Q: A tyrosine at the very end of the chain marks the site on this target, the sulfurtransferase complex subunit TusB from Halieaceae.

Target sequence: MILHMLSASPRNAAFADCLRVAGDDDVLVLLGDAVYAAVPGSEGAQAIAARPLQVYVLASDAAAAGINDRLPPDCLLDMDGLVTLSETCPRQMAWY

Starting minibinder, 91 residues: SRRLGAEFFPIGFDSNLDKNGRLLPPERQREVFEQARRERPPYARLVAGLSDAEAAARFRAELREYHPGLSDAQVEFYVEFYLKLYRRLAQ

Computed backbone of the complex, before any changes:
């Protein structure tokens, strides 16, 4: 189980590379420009939904992007929640 | 882990990789994680002796050296993330 911290925009090759490398039991956290992929109906959301990944969004980045109201409420993590999640993952990878 | 610097921060849980950069078997990964929590990773012990400002400066310097593609905002996110993580691991 790997924690994937994805901050690349959906148009960046690193976004697609993250989804290709991620295993079925891995966890995905969307950060920075990647938070737009959490918006239901977006092309990024479709790509993520094709995978059986547990998906979270950093709440502060979603708020900064102005999209909080458009996101599933149970996917939001604050920084402390992200750190707690990371303690349970054997490896962490950053995609930017 | 040394060859994976672009996708894996050198201050993280890179001990879950073998010398060829492949994931250890799942049972060994659990063992390594539990041992690291008991023994505290080298960076966790190092930053326990530093102020938050000193530890943040060290993380920032390493991120800029090994991950030059990160934006300033991304660097500051990872500095905050790793500082909080390693403070918890030092408990």
């Amino acid at each position: 189980m790997i924690l994937h911290m994805l901050s690349a925009s959906p148009r960046n090759a690193a976004f697609a590379d993250c989804l290709r490398v991620a295993g079925d039991d891995d966890v995905l956290v969307l950060l920075g420009d990647a938070v737009y992929a959490a918006v239901p109906g977006s092309e990024g959301a479709q790509a993520i939904a094709a995978r059986p990944l547990q998906v979270y969004v950093l709440a502060s980045d979603a708020a900064a992007a102005g999209i909080n109201d458009r996101l599933p409420p149970d996917c939001l993590l604050d920084m402390d929640g992200l750190v707690t999640l990371s303690e349970t993952c054997p490896r962490q990878m950053a995609w930017y | 882990s040394r060859r994976l610097g672009a996708e894996f921060f050198p201050i993280g849980f890179d001990s879950n990789l073998d010398k060829n950069g492949r994931l250890l078997p799942p049972e060994r990964q659990r063992e390594v994680f539990e041992q690291a929590r008991r023994e505290r990773p080298p960076y966790a012990r190092l930053v326990a002796g530093l102020s938050d400002a000193e530890a943040a400066a060290r993380f920032r310097a390493e991120l800029r050296e090994y991950h030059p593609g990160l934006s300033d905002a991304q660097v500051e996110f990872y500095v905050e993330f790793y500082l909080k993580l390693y403070r918890r691991l030092a408990q």

How does the binder sit?

A: Its helix 3 lies across the target's M5, L31, L58 and the helix running from M79 to E87, while binder loop residues H67 and L70 meet target Y96. Every structure and binding effect here comes from computation, not experiment.

Q: With the starting design as the running best, how do the binder edits E7Y and F77D affect binding?

A: Predicted binding suffers greatly. Loop residue E7 only grazes target Q92, but F77, on helix 3, rests against target M5, L31, L58, M79 and L82. The variant cannot be placed reliably. Burying a charge in that greasy patch is the likely cause, though neither edit is tested alone.

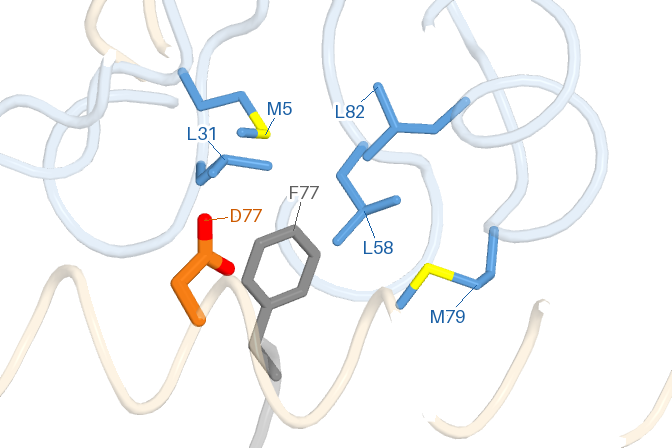
F77D overlaid on the earlier pose near target M5, L31, L58, M79 and L82, with the old side chain gray, the new one orange and target residues blue. Throughout, dashed lines are the polar contacts of just the one model drawn; the text counts only contacts that most of the models share.

Q: Does the variant with L17M, F77M and F81E retain less affinity than the running best?

A: Yes, far less is predicted, and no dependable pose emerges. Loop residue L17 has no lasting contact, whereas F81 covers target M5, M79, L82, V83 and S86. Helix 3 loses two rings and puts a carboxylate against mostly nonpolar residues, probably a costly combination.

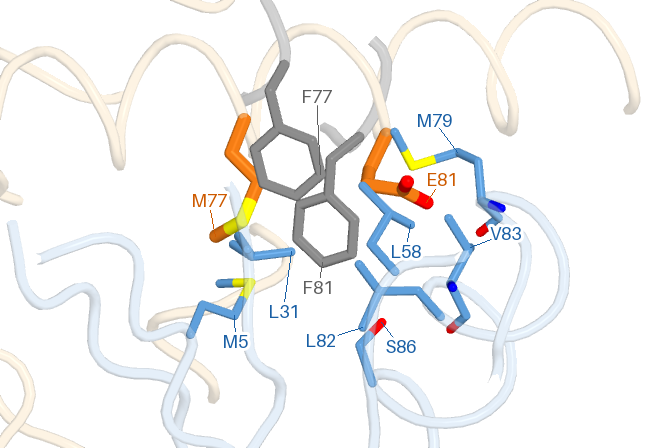
F81E and F77M overlaid on the earlier pose near target M5, M79, L82 and V83.

Q: If E80A were the only difference, would binding remain the same?

A: Yes, it is expected to stay about level. On helix 3, E80 leans on target M79; alanine hardly reaches it, while binder K84 adds packing against target D80. The glutamate seems dispensable.

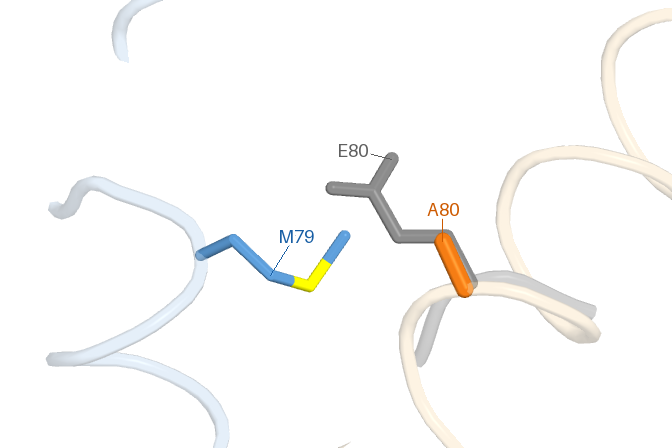
E80A beside target M79.

Q: What does K84H do to complex formation?

A: It is predicted to disfavour it. K84, on helix 3, lies against target M79 and forms a salt bridge with target D80. Histidine, shorter and mostly neutral, keeps only the packing. The pose shifts and binder Q29 reaches target R91, apparently without making up for the lost bridge.

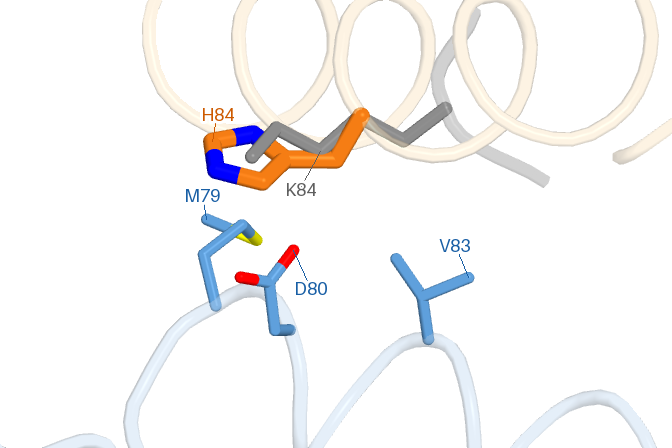
K84H with target M79, D80 and V83.

Q: How would you characterise the effect of K84D?

A: Modelled binding suffers. The binder takes a different pose, with D84 paired to target R91 instead of touching target M79 and D80. Repulsion from target D80 may discourage the original arrangement.

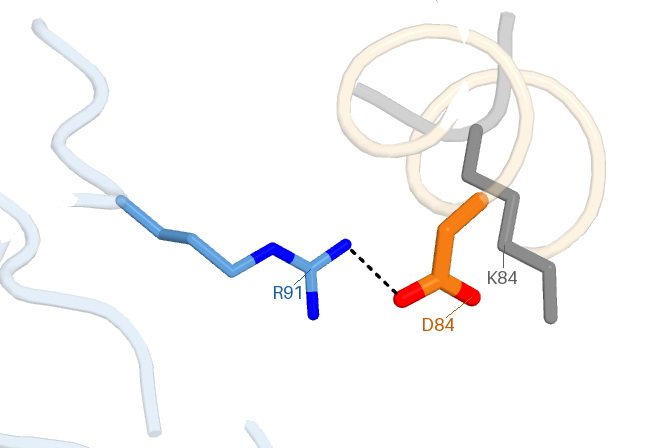
K84D near target R91, with the old binder overlaid on the new pose.

Q: Does combining Q29A, F77W and Y82Q leave less affinity?

A: Yes, less is predicted. In a shifted pose, the larger W77 keeps target L58, M79 and L82 but misses M5 and L31. A29, on helix 1, newly touches target V21, while Q82, on helix 3, drops the tyrosine's faint contacts with target M5 and Q92. Binder D14 and S15 gain hydrogen bonds, but binder R88 loses its salt bridge to target D80. A poor tryptophan fit is plausible, though unproven.

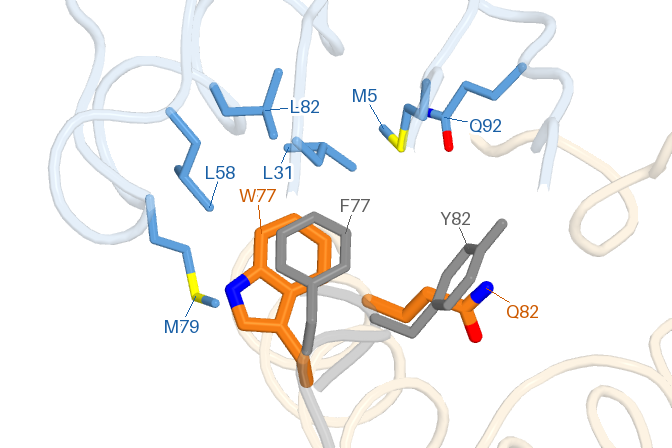
F77W and Y82Q with target M5, L31, L58, M79, L82 and Q92.

Q: With only F13H and L70Y changed, would binding hold?

A: No, it is expected to fall sharply. Both are loop positions: F13 has no regular partner, and L70 nestles against target Y96. Tyrosine might crowd that contact, but without a trustworthy pose the cause stays open.

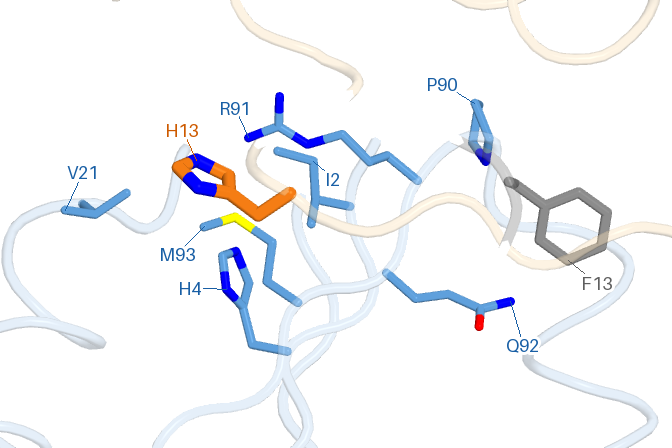
F13H overlaid on the earlier pose near target I2, V21, R91 and M93.

Q: What follows for the complex from L17M with E80M?

A: Its formation is predicted to be essentially unaffected. As the pose shifts, M17 picks up target Y96 and M80 lets go of target M79. Position 80 again appears to matter little.

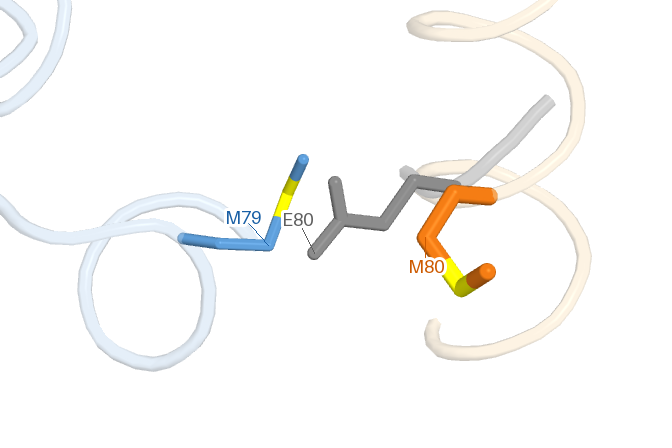
E80M near target M79.

Q: What is the effect of K84M on binding?

A: Computed binding suffers severely, with no reliable pose. Methionine resembles lysine's long stem but lacks its charge. Histidine, aspartate and methionine all fare worse here, which suggests that the salt bridge to target D80 matters, though the contacts do not explain why methionine costs most.

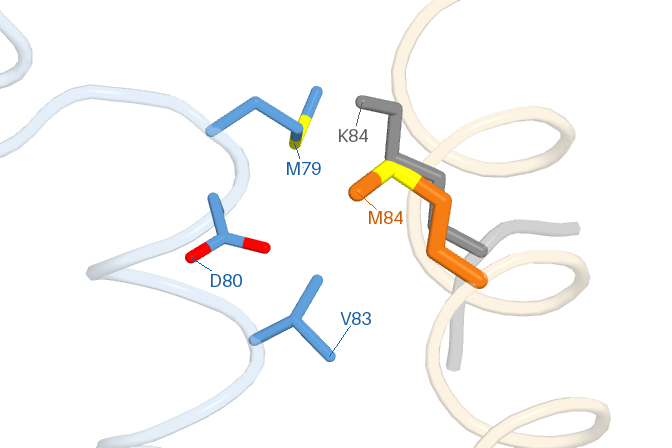
K84M with target M79, D80 and V83.

Q: Does a variant carrying L4Q, F13S and R88L retain less affinity?

A: No, about the same is predicted. Loop positions 4 and 13 make no consistent contact before or after. R88, on helix 3, forms salt bridges with target D80 and E87, hydrogen-bonds to target T84 and the D80 backbone, and touches target V83. Leucine merely packs against target E87. That polar network may be worth less than it looks, unless the other edits compensate.

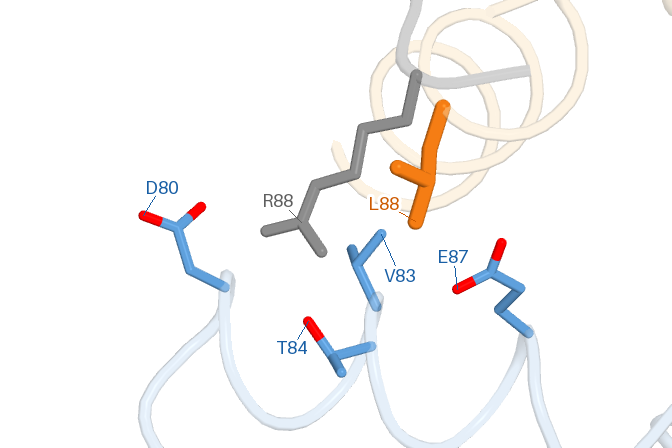
R88L with target D80, V83, T84 and E87.

Q: If P25S, Y43R and L46I were the only differences, would binding stay the same?

A: No, it is expected to increase, and this variant becomes the running best. Neither loop position 25 nor helix 1 positions 43 and 46 steadily touch the target, before or after. The pose shifts and binder Y78 leaves target A94. The contacts do not explain the gain.

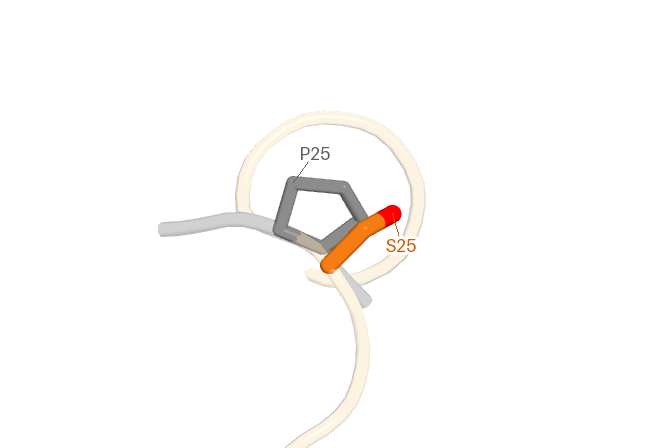
P25S with the old binder overlaid on the new pose and no target residue close enough to draw.

Q: How do P10L, N16V and R88Y affect complex formation?

A: It is predicted to be strongly disfavoured, and the pose becomes uncertain. In the running best, loop residue P10 has no steady partner, loop residue N16 touches target M93, and R88 keeps its salt bridges. Since a variant with L88 holds level, lost charge alone seems insufficient; tyrosine's bulk or altered loop shape could contribute.

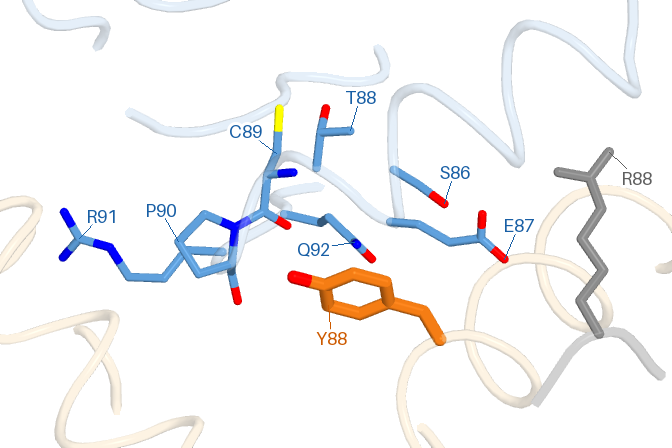
R88Y overlaid on the earlier pose near target S86, E87, P90 and R91.

Q: What do I11M, F33R and L85D do to binding?

A: Modelled binding suffers heavily, leaving no credible pose. Loop residue I11 makes no lasting contact. F33, on helix 1, lies against target P90 and R91, and L85, on helix 3, against target V83 and E87. The edits would bring arginine beside arginine and aspartate beside glutamate, so either repulsion could be responsible.

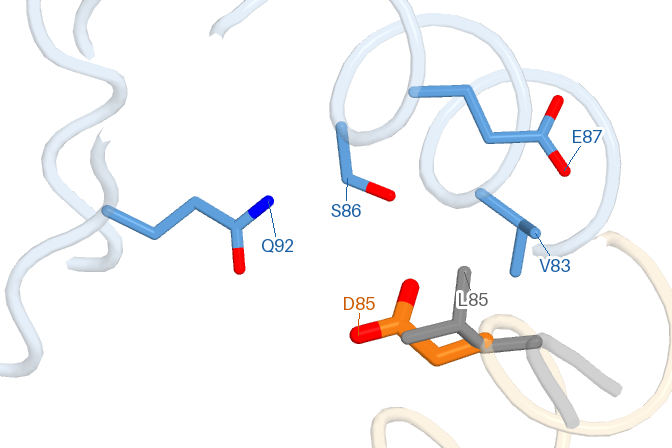
L85D overlaid on the earlier pose near target V83, S86, E87 and Q92.

Q: Does F33W retain less affinity than the running best?

A: No, roughly the same is predicted. Tryptophan keeps the contact with target R91 but loses target P90, so a bigger ring seems to add nothing.

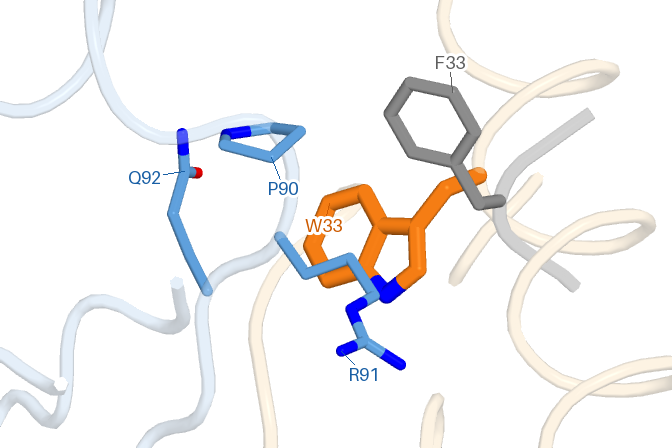
F33W with target P90, R91 and Q92.

Q: If F33S were the only difference, would binding be unchanged?

A: No, it is expected to increase, making this the running best. Serine gives up target P90 but both touches and hydrogen-bonds to target R91. The pose shifts: binder N16 meets target I2, binder V32 meets target R91, and binder R40 bonds to the backbone of target C89. A small polar side chain may let helix 1 settle better than a ring does.

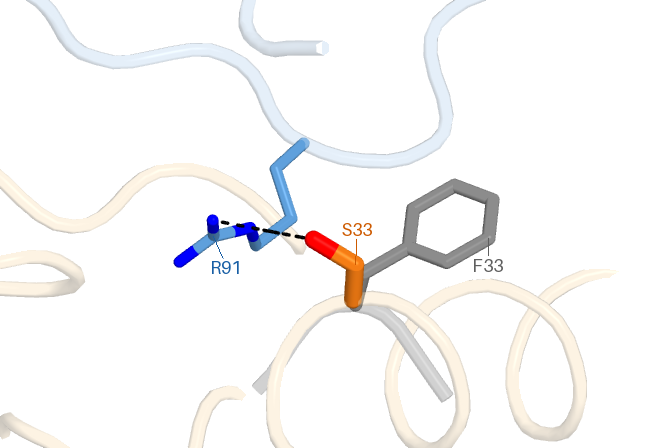
F33S beside target R91, with the old binder overlaid on the new pose.

Q: What do R40I and R88T mean for complex formation?

A: It is predicted to be disfavoured. R40, on helix 1, hydrogen-bonds to the backbone of target S86 and C89 and rests on target P90; isoleucine keeps none of this. T88 loses the arginine's polar network and only brushes target V83 and E87. Given the L88 variant, R40 may be the greater loss, but the two are not separated.

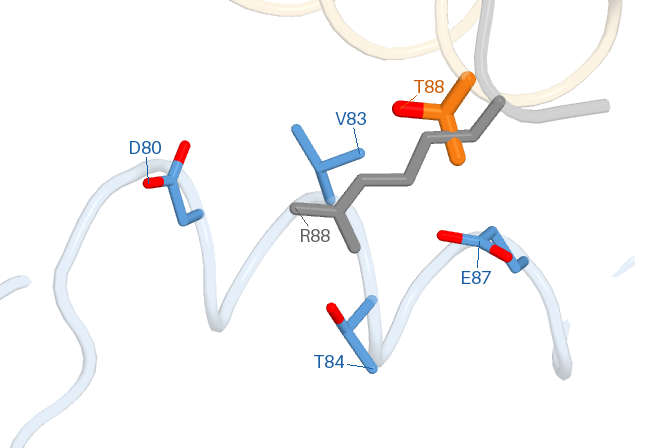
R88T with target D80, V83, T84 and E87.

Q: How do N16L and Y82D affect binding?

A: Predicted binding improves, and this variant becomes the running best. Position 16 trades a hydrogen bond to target R91 for broader packing on target I2, R91 and M93, a surface that plausibly suits leucine. Position 82 loses its hydrogen bond to target Q92 and has no steady partner. In the shifted pose, binder R2 reaches target Y96, binder V32 leaves target R91, and binder R37 takes over from R40 at target C89 and P90. Neither edit can be credited alone.

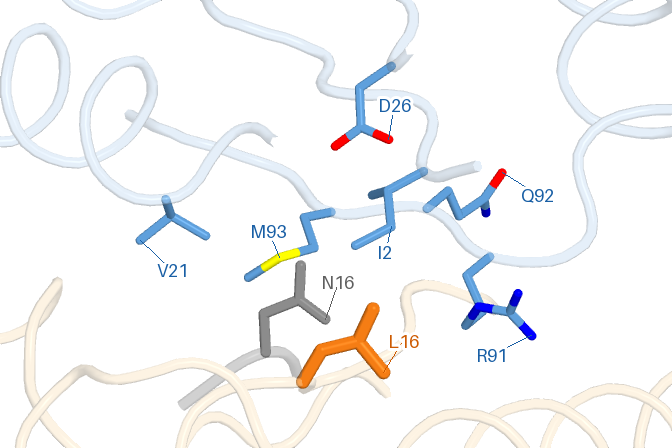
N16L with target I2, V21, R91 and M93.

Q: Which design is best overall?

A: That last variant, which carries N16L, P25S, F33S, Y43R, L46I and Y82D. It is predicted to bind far better than the start, with a confidently modelled interface.

Final sequence: SRRLGAEFFPIGFDSLLDKNGRLLSPERQREVSEQARRERPPRARIVAGLSDAEAAARFRAELREYHPGLSDAQVEFYVEFDLKLYRRLAQ

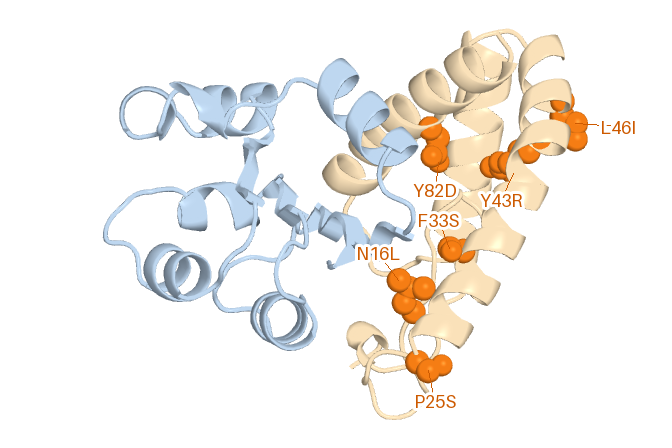
The final complex, with the target pale blue, the binder pale orange and side chains that differ from the start as orange spheres.

Q: What does this target want from a binder?

A: The predictions favour keeping helix 3's nonpolar face: F77 and F81 over the patch around target M79 and L82, and L85 against target V83. Variants with acids at those positions fare very badly, although each carries other edits too. The clearest single preference is lysine at 84, opposite target D80. Binder R88 adds polar contacts but seems more negotiable, and position 80 is tolerant.

Beside target R91, the predictions favour serine over an aromatic ring at binder position 33. The best design also places L16 on target I2 and M93, an arginine at the backbone of target C89 and P90, and H67 and L70 against target Y96. The changes to avoid appear to be burying charge in the nonpolar patch, setting like charges face to face, and removing the positive charge at 84.